# A nanobody against an Hpt domain, question by question

A phenylalanine sits among leucines in a helix near the end of our target, an Hpt domain-containing protein from Pinisolibacter. The surrounding site mixes hydrophobic and charged residues from helices and loops.

Target sequence: MNMIGVERTSGNGSDATTGFAAVGREPAPIDLIHLARQTFGSSDLERDVLTLFVQQGAGLARRIAEAANATERGEIAHRLKGSAFAVGAVRVGRLAQALESATATVEIRGLTTDLAQAVDEVERFVASLLAPAA

Starting nanobody: DVQLVESGGGLVQPGGSLRLSCAASESTLSGYWMAWYRQGPGEQRELVAVIDPDDGTQYADSVKGRFTISRDNAKNMVYLLMSNLRPEDTAVYYCNRFNRGPWGQGTQVTVSS

Predicted starting complex, target first:
């Protein structure tokens, strides 16, 4: 008999790998290396994609928070997830991904609050990136 | 447009180090997002490192831990310190404001035994 079922779990209860509560390694709001690869180095395309994402992101985040049911929330979250990962907004993408499958009301409220904050951080980052130098 | 001149390239053995410099004429670099790019033989130009106006940095995974981008606004200079160089780092290196043209001549880095 060589099947090993449930083995002893000797972990110390540390869950530093769970959720977005992990501190100390916050990625930048936009992964610019990824963005440059996706846009083939085109500065016009980078600007257009970032501008479009910023214009729509807060609205999508609000629609997720106001969704009537899990199906609607999941569909909007799926759309935001795709757009966010495409531009390199990794935290927004991960929060949208979590909202795509979340079922607990308390979890959903926490995630939508975090999502609004993450979108605001992206907006500020993009404003800095696209602003002309003084 | 800002004219940028890259320098500091050369021939180096694997494991070696080089420091690339990027100087601007006619314009200040402070306040800009600055970047180093490279283009290897037969390859498309790739973004290697970025530095924002507050000295936040991002690096391509292939160079993370080996390269360091920095700037000196008083000297109007941007640098790329490259260490533990590998043959695959062989490329022409370009400095620019984040993903903007026109491109300068670049500086050649060749890592060869």

Every structure here is computed, and every change in binding is a model's judgment of the interface rather than a measurement.

At the start, the binder's Trp33 rests on target Leu32, Phe125, Ser128 and Leu129, while its Gln58 hydrogen-bonds to the backbone of target Ile30 and Leu32. Each candidate is built from the best design so far and compared with it.

## The three binding loops

Q: Tell me, what does phenylalanine in place of Val50, in CDR2, do to affinity?

A: It lowers predicted affinity sharply. Valine only grazes target Leu32, and with phenylalanine the model cannot place the binder reliably. The ring may need more room than this position offers.

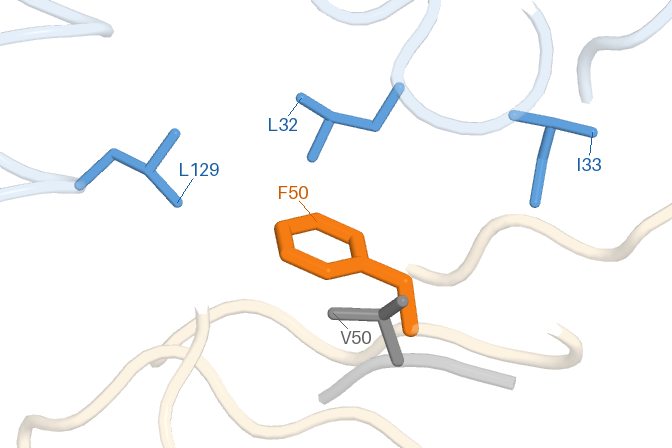
Phenylalanine (orange) in place of Val50 (gray), with target Leu32, Ile33 and Leu129 (blue). Dashes in these pictures mark polar contacts in a single prediction; the text counts only contacts that most of the models share.

Q: Is the candidate with histidine in place of Asn99, in CDR3, predicted to bind more strongly?

A: No, it appears comparable. Asparagine lies against target Glu46, with a backbone hydrogen bond to Ser43. Histidine touches both, reaches Leu129 and hydrogen-bonds to Glu46 instead. The trade seems even, and Asn99 stays.

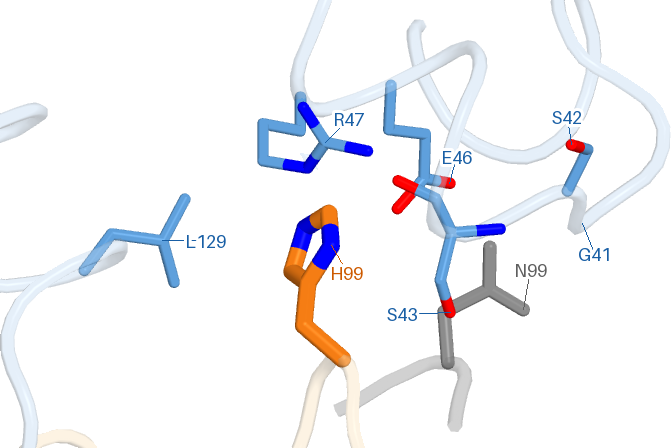
Histidine in place of Asn99, with target Ser43, Glu46 and Leu129.

Q: With isoleucine in place of Gly31, in CDR1, would the binder lose grip?

A: Yes, its predicted grip loosens. Glycine brushes target Ala133, and isoleucine merely brushes Ala134. The pose shifts, bringing binder Leu47 against target Leu32, but these contacts do not explain the loss.

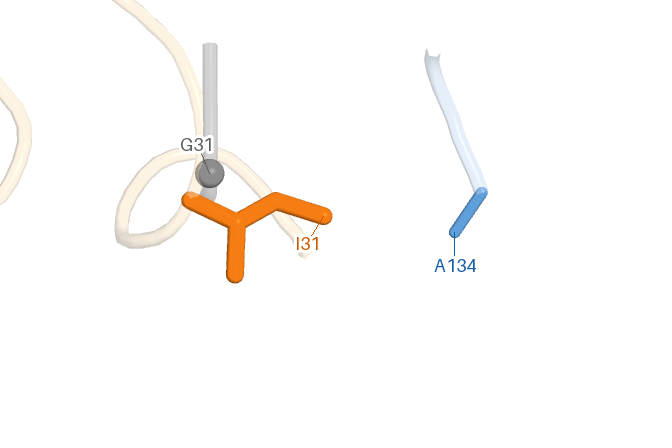
Isoleucine in place of Gly31, with target Ala134.

Q: What does phenylalanine in place of Trp33, in CDR1, do to affinity?

A: It raises predicted affinity, and the substitution is kept. Phenylalanine still covers target Leu32, Phe125, Ser128 and Leu129, though tryptophan's hydrogen bond to the Ser128 backbone is gone. The smaller ring may let the binder settle better: the pose shifts, and binder Arg100 gains a hydrogen bond to the backbone of target Ala131.

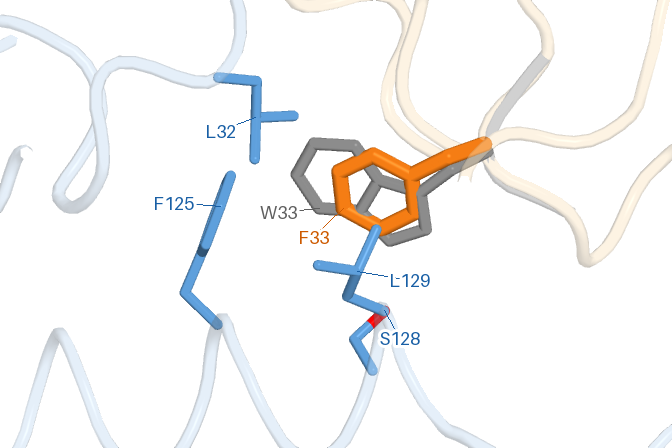
Phenylalanine in place of Trp33, with target Leu32, Phe125, Ser128 and Leu129, the old binder overlaid on the new pose.

## CDR3 and CDR2

Q: Suppose histidine stands in place of Arg100, in CDR3. Is this a poorer binder?

A: Yes, it is predicted to be far poorer. Arginine hydrogen-bonds to the backbone of target Ala131, despite lying near the like charge of Arg47. Mostly neutral histidine should ease that repulsion, yet no dependable pose emerges to explain the result.

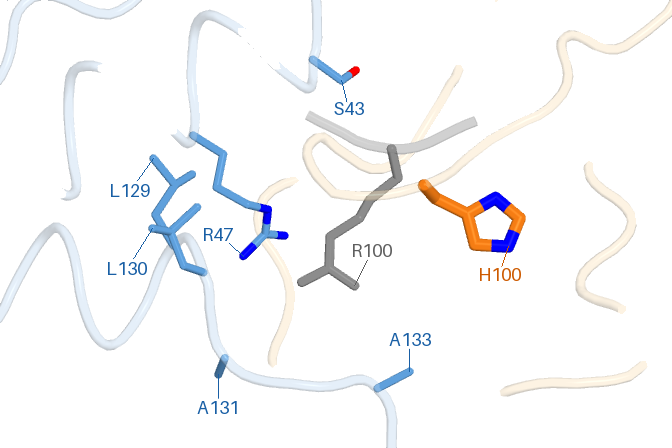
Histidine in place of Arg100, overlaid on the earlier pose, with target Arg47 and Ala131.

Q: Tell me what happens to affinity with glutamate in place of Asp55, tyrosine in place of Gly56, methionine in place of Phe98 and histidine in place of Arg100.

A: Predicted affinity rises, and all four carry forward. In CDR2, two positions without steady contacts now reach the target: Glu55 meets target Thr9 with a backbone hydrogen bond, while Tyr56 lies against Thr9 and Arg25, hydrogen-bonding to the latter. In CDR3, Met98 keeps target Leu32 but gives up Glu46 and Leu129, His100 bonds to the backbone of Leu129 rather than Ala131, and binder Asn99 leaves target Ser43.

Histidine alone is harmful, so its setting evidently matters, but no single substitution can take the credit.

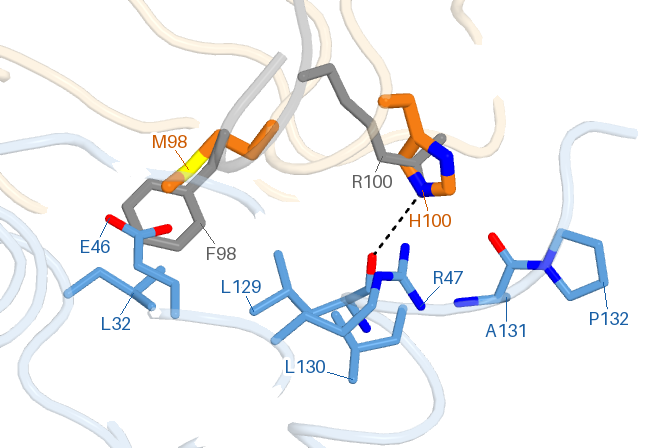
Histidine in place of Arg100 and methionine in place of Phe98, with target Leu32, Arg47 and Leu129.

Q: Is binding predicted to strengthen with arginine in place of Pro53, glutamine in place of Asp54, proline in place of Tyr56 and tyrosine in place of Arg97?

A: No, it appears much weaker. The pose shifts and Arg53 hydrogen-bonds to target Ser128, but Pro56 loses tyrosine's hold on target Thr9 and Arg25. Binder Gln54 and Tyr97 make no lasting contact. Losing the ring at 56 is one possible cause among several.

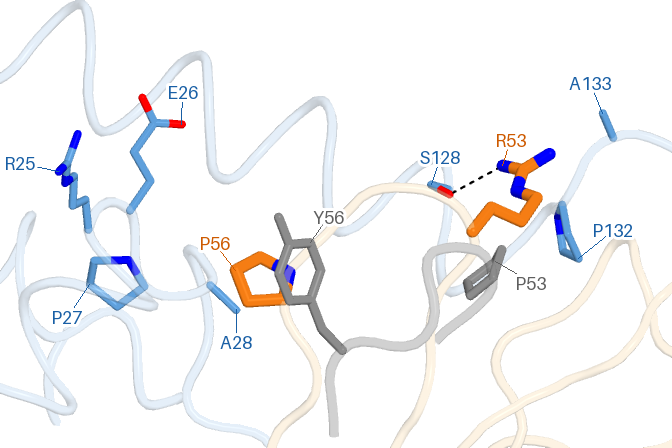
Proline in place of Tyr56 and arginine in place of Pro53, with target Arg25 and Ser128.

Q: With only tyrosine in place of Pro53, would the binder lose grip?

A: Yes, its modelled grip loosens greatly. Proline scarcely reaches target Ser128, whereas tyrosine presses against it and forms a hydrogen bond in a shifted pose. Both replacements of Pro53 gain that bond in weaker candidates, suggesting that proline's rigidity matters more, perhaps by shaping CDR2.

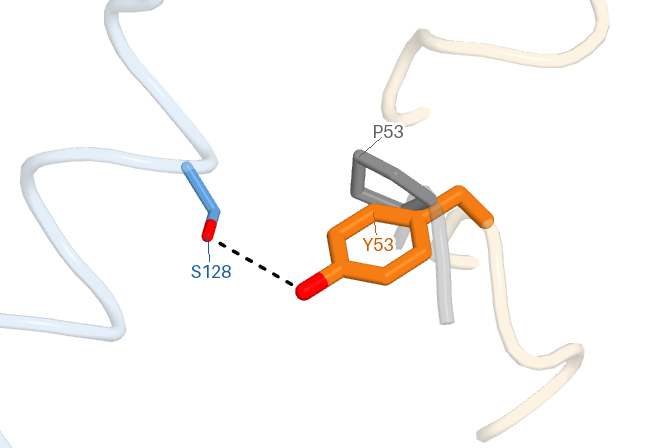
Tyrosine in place of Pro53, with target Ser128.

Q: What does methionine in place of Asn99 do to affinity?

A: It raises predicted affinity, and this becomes the best design so far. Methionine retains asparagine's contact with target Leu130 and backbone hydrogen bond to Arg47, and adds Ser43, Glu46 and Leu129. Binder His100 also settles against target Pro132. A long, flexible, uncharged side chain plausibly suits this spot because it can cover both leucines.

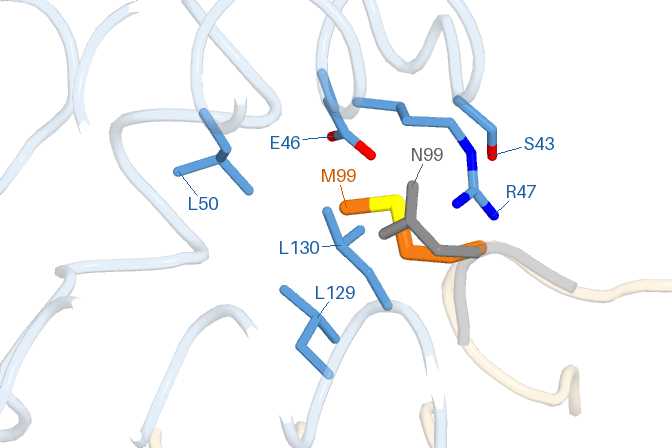
Methionine in place of Asn99, with target Ser43, Glu46, Arg47, Leu129 and Leu130.

## Around target Arg25 and Leu32

Q: Suppose we have serine in place of Gly31, valine in place of Tyr32, tyrosine in place of Phe33 and arginine in place of Tyr56. Is the binder poorer?

A: Yes, much poorer in the prediction. Binder positions 31, 32 and 100 lose their contacts with target Pro132, and Tyr33 loses target Leu32. Arg56 touches target Ala28 and Arg25, putting two positive charges together. The shifted pose gives CDR3 some new contacts, apparently too little to compensate, and the blame cannot be apportioned.

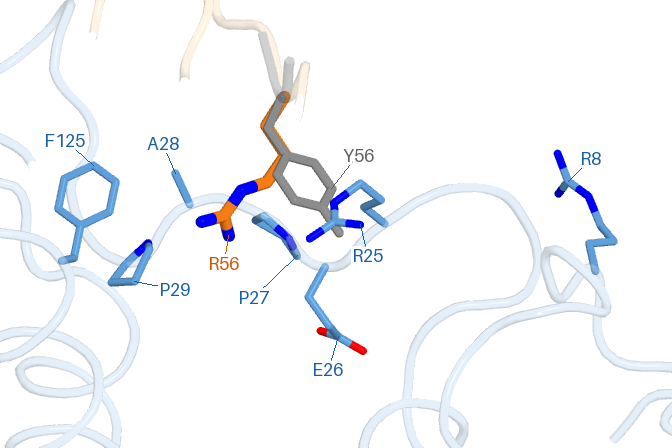
Arginine in place of Tyr56, with target Arg8, Arg25 and Ala28.

Q: Tell me what serine in place of Gln58, in CDR2, does to affinity.

A: Predicted affinity falls steeply. Glutamine rests on target Ala28 and Leu32 and hydrogen-bonds to the backbone of Ile30 and Leu32. Serine is probably too short to do the same. The binder adopts a different pose, with Ser58 bonding to target Asp48.

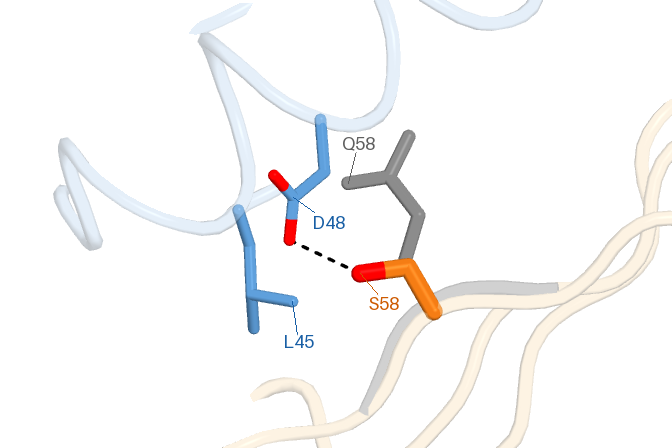
Serine in place of Gln58, with target Leu45 and Asp48, the old binder overlaid on the new pose.

## The helical surface around target Leu129

Q: Would the grip loosen with tyrosine in place of Phe33, glycine in place of Glu55, serine in place of Tyr56 and leucine in place of Met99?

A: Yes, it is predicted to loosen. Tyr33 again lacks target Leu32, the two smaller CDR2 residues let go of target Arg8 and Arg25, and Leu99 keeps methionine's partners except Leu130. Binder Met98 gains target Leu129 as the pose shifts. Any of the losses could contribute.

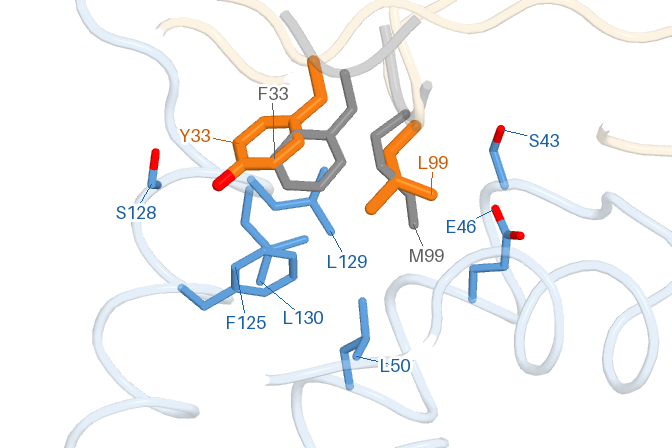
Leucine in place of Met99 and tyrosine in place of Phe33, with target Glu46, Phe125, Leu129 and Leu130.

Q: What does leucine in place of Phe33 do to affinity?

A: It lowers computed affinity greatly. The pose shifts, and leucine keeps target Leu32 and Leu129 but misses Phe125 and Ser128. Being hydrophobic seems insufficient here, and spanning the patch probably takes a broad, flat ring.

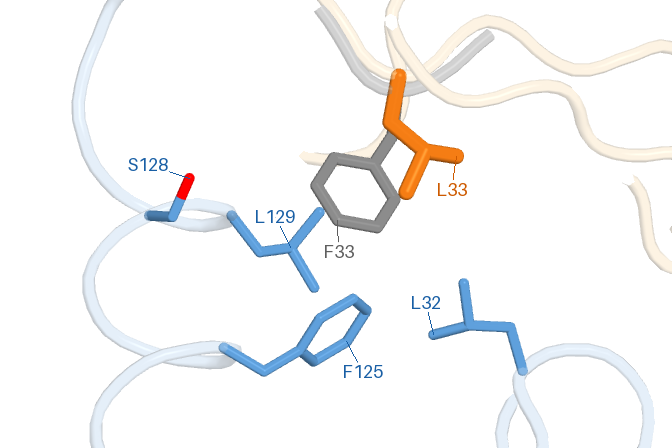
Leucine in place of Phe33, with target Leu32, Phe125, Ser128 and Leu129.

Q: Suppose there is tyrosine in place of both Thr28 and Phe33, aspartate in place of Glu55 and glycine in place of Tyr56. Is this a poorer binder?

A: Yes, it is expected to be far poorer. Binder position 28 has no stable contact either way. In the shifted pose, Tyr33 misses target Leu32, while Asp55 and Gly56 only skim target Arg25, replacing tyrosine's packing against Arg8 and Arg25. The added hydroxyl at 33 may suit the hydrophobic patch badly, but its effect is not isolated.

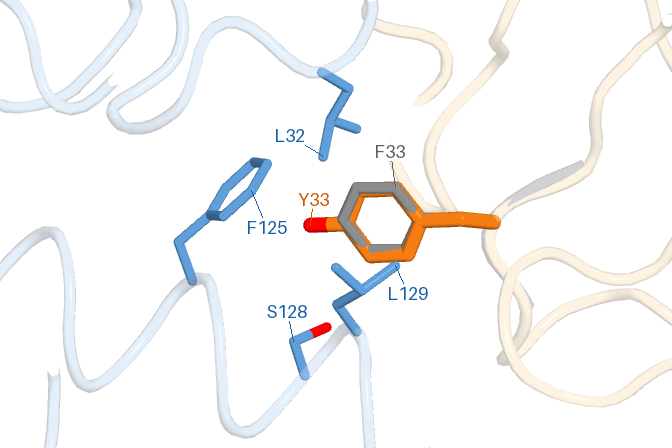
Tyrosine in place of Phe33, with target Leu32, Phe125, Ser128 and Leu129.

Q: Tell me what glutamate in place of Met99 does to affinity.

A: Predicted affinity drops a long way. Methionine's contacts disappear, and in the shifted pose glutamate only brushes target His34, Gln38 and Phe85. A negative charge is probably unwelcome beside target Glu46, Leu129 and Leu130.

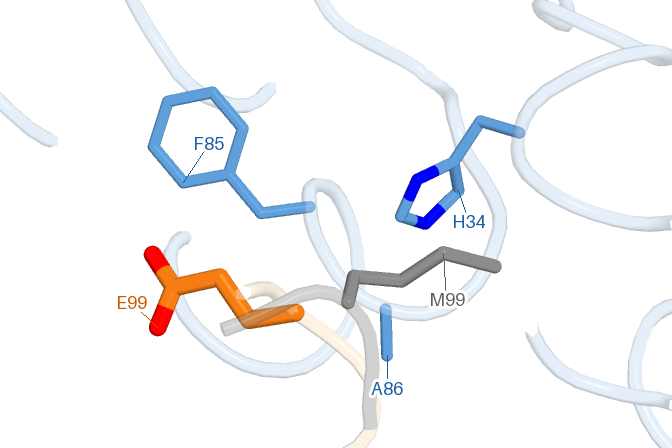
Glutamate in place of Met99, with target His34, Phe85 and Ala86, the old binder overlaid on the new pose.

Q: Is stronger binding predicted with tyrosine in place of Phe33, proline in place of Glu55, serine in place of Met99 and arginine in place of His100?

A: No, it appears far weaker, and there is no trustworthy pose from which to read new contacts. The substitutions disturb all three loops, including His100, which otherwise lies against target Pro132 and bonds to the Leu130 backbone. We cannot single out a cause.

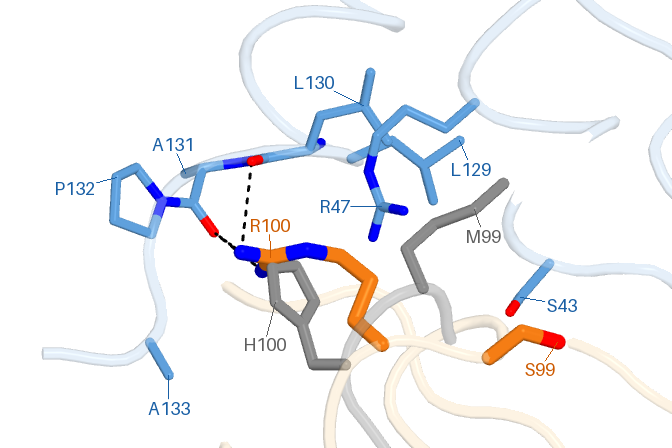
Arginine in place of His100 and serine in place of Met99, with target Arg47, Leu129, Leu130 and Pro132.

Q: With glutamate in place of Phe33, would the binder lose grip?

A: Yes, its predicted grip weakens severely. Glutamate keeps target Phe125 and Leu129 but loses Leu32 and Ser128, while the shifted pose brings binder Met99 against target Arg47. Drawing a charged group out of water onto a hydrophobic surface is costly, which likely contributes.

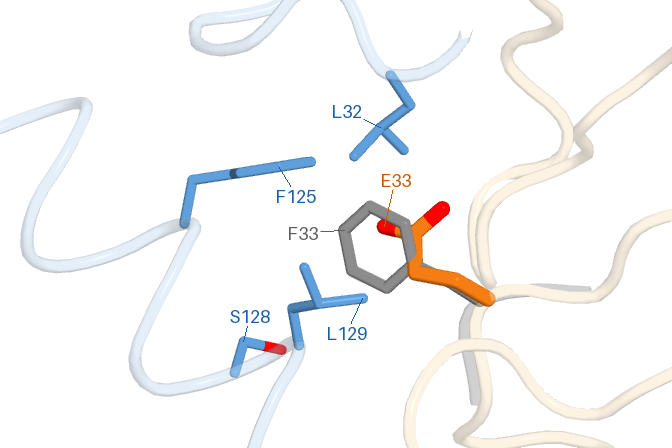
Glutamate in place of Phe33, with target Leu32, Phe125, Ser128 and Leu129.

## The whole interface

The best design overall is the candidate that introduces Met99. It differs from the start by Phe33, Glu55, Tyr56, Met98, Met99 and His100, and is predicted to bind far better, with a confidently modelled interface.

Its sequence: DVQLVESGGGLVQPGGSLRLSCAASESTLSGYFMAWYRQGPGEQRELVAVIDPDEYTQYADSVKGRFTISRDNAKNMVYLLMSNLRPEDTAVYYCNRMMHGPWGQGTQVTVSS

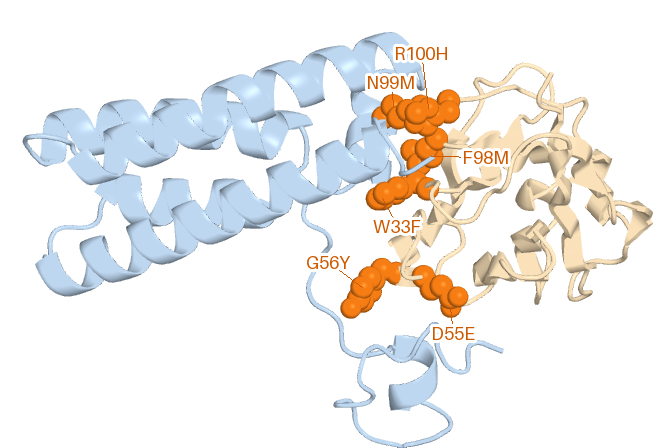
The whole complex, with the target pale blue, the binder pale orange and the substituted side chains as orange spheres.

What does this target want? The predictions favor a plain aromatic ring at binder position 33, spanning target Leu32, Phe125, Ser128 and Leu129. At 99 they favor a long, uncharged methionine reaching target Leu129 and Leu130, and at 58 a glutamine bonding to the target backbone. Binder Leu47, Val50 and Met98 complete the packing around target Leu32.

At the edges, they favor Tyr56 against target Arg8 and Arg25, and His100 against target Pro132, although both benefits are seen only as part of a group of substitutions. They argue against negative charge at binder positions 33 and 99, leucine at 33, a short side chain at 58, added bulk at 31 or 50, and replacing Pro53. Tyrosine at 33 and arginine at 56 also look unfavorable, with less certainty, since neither is tried alone.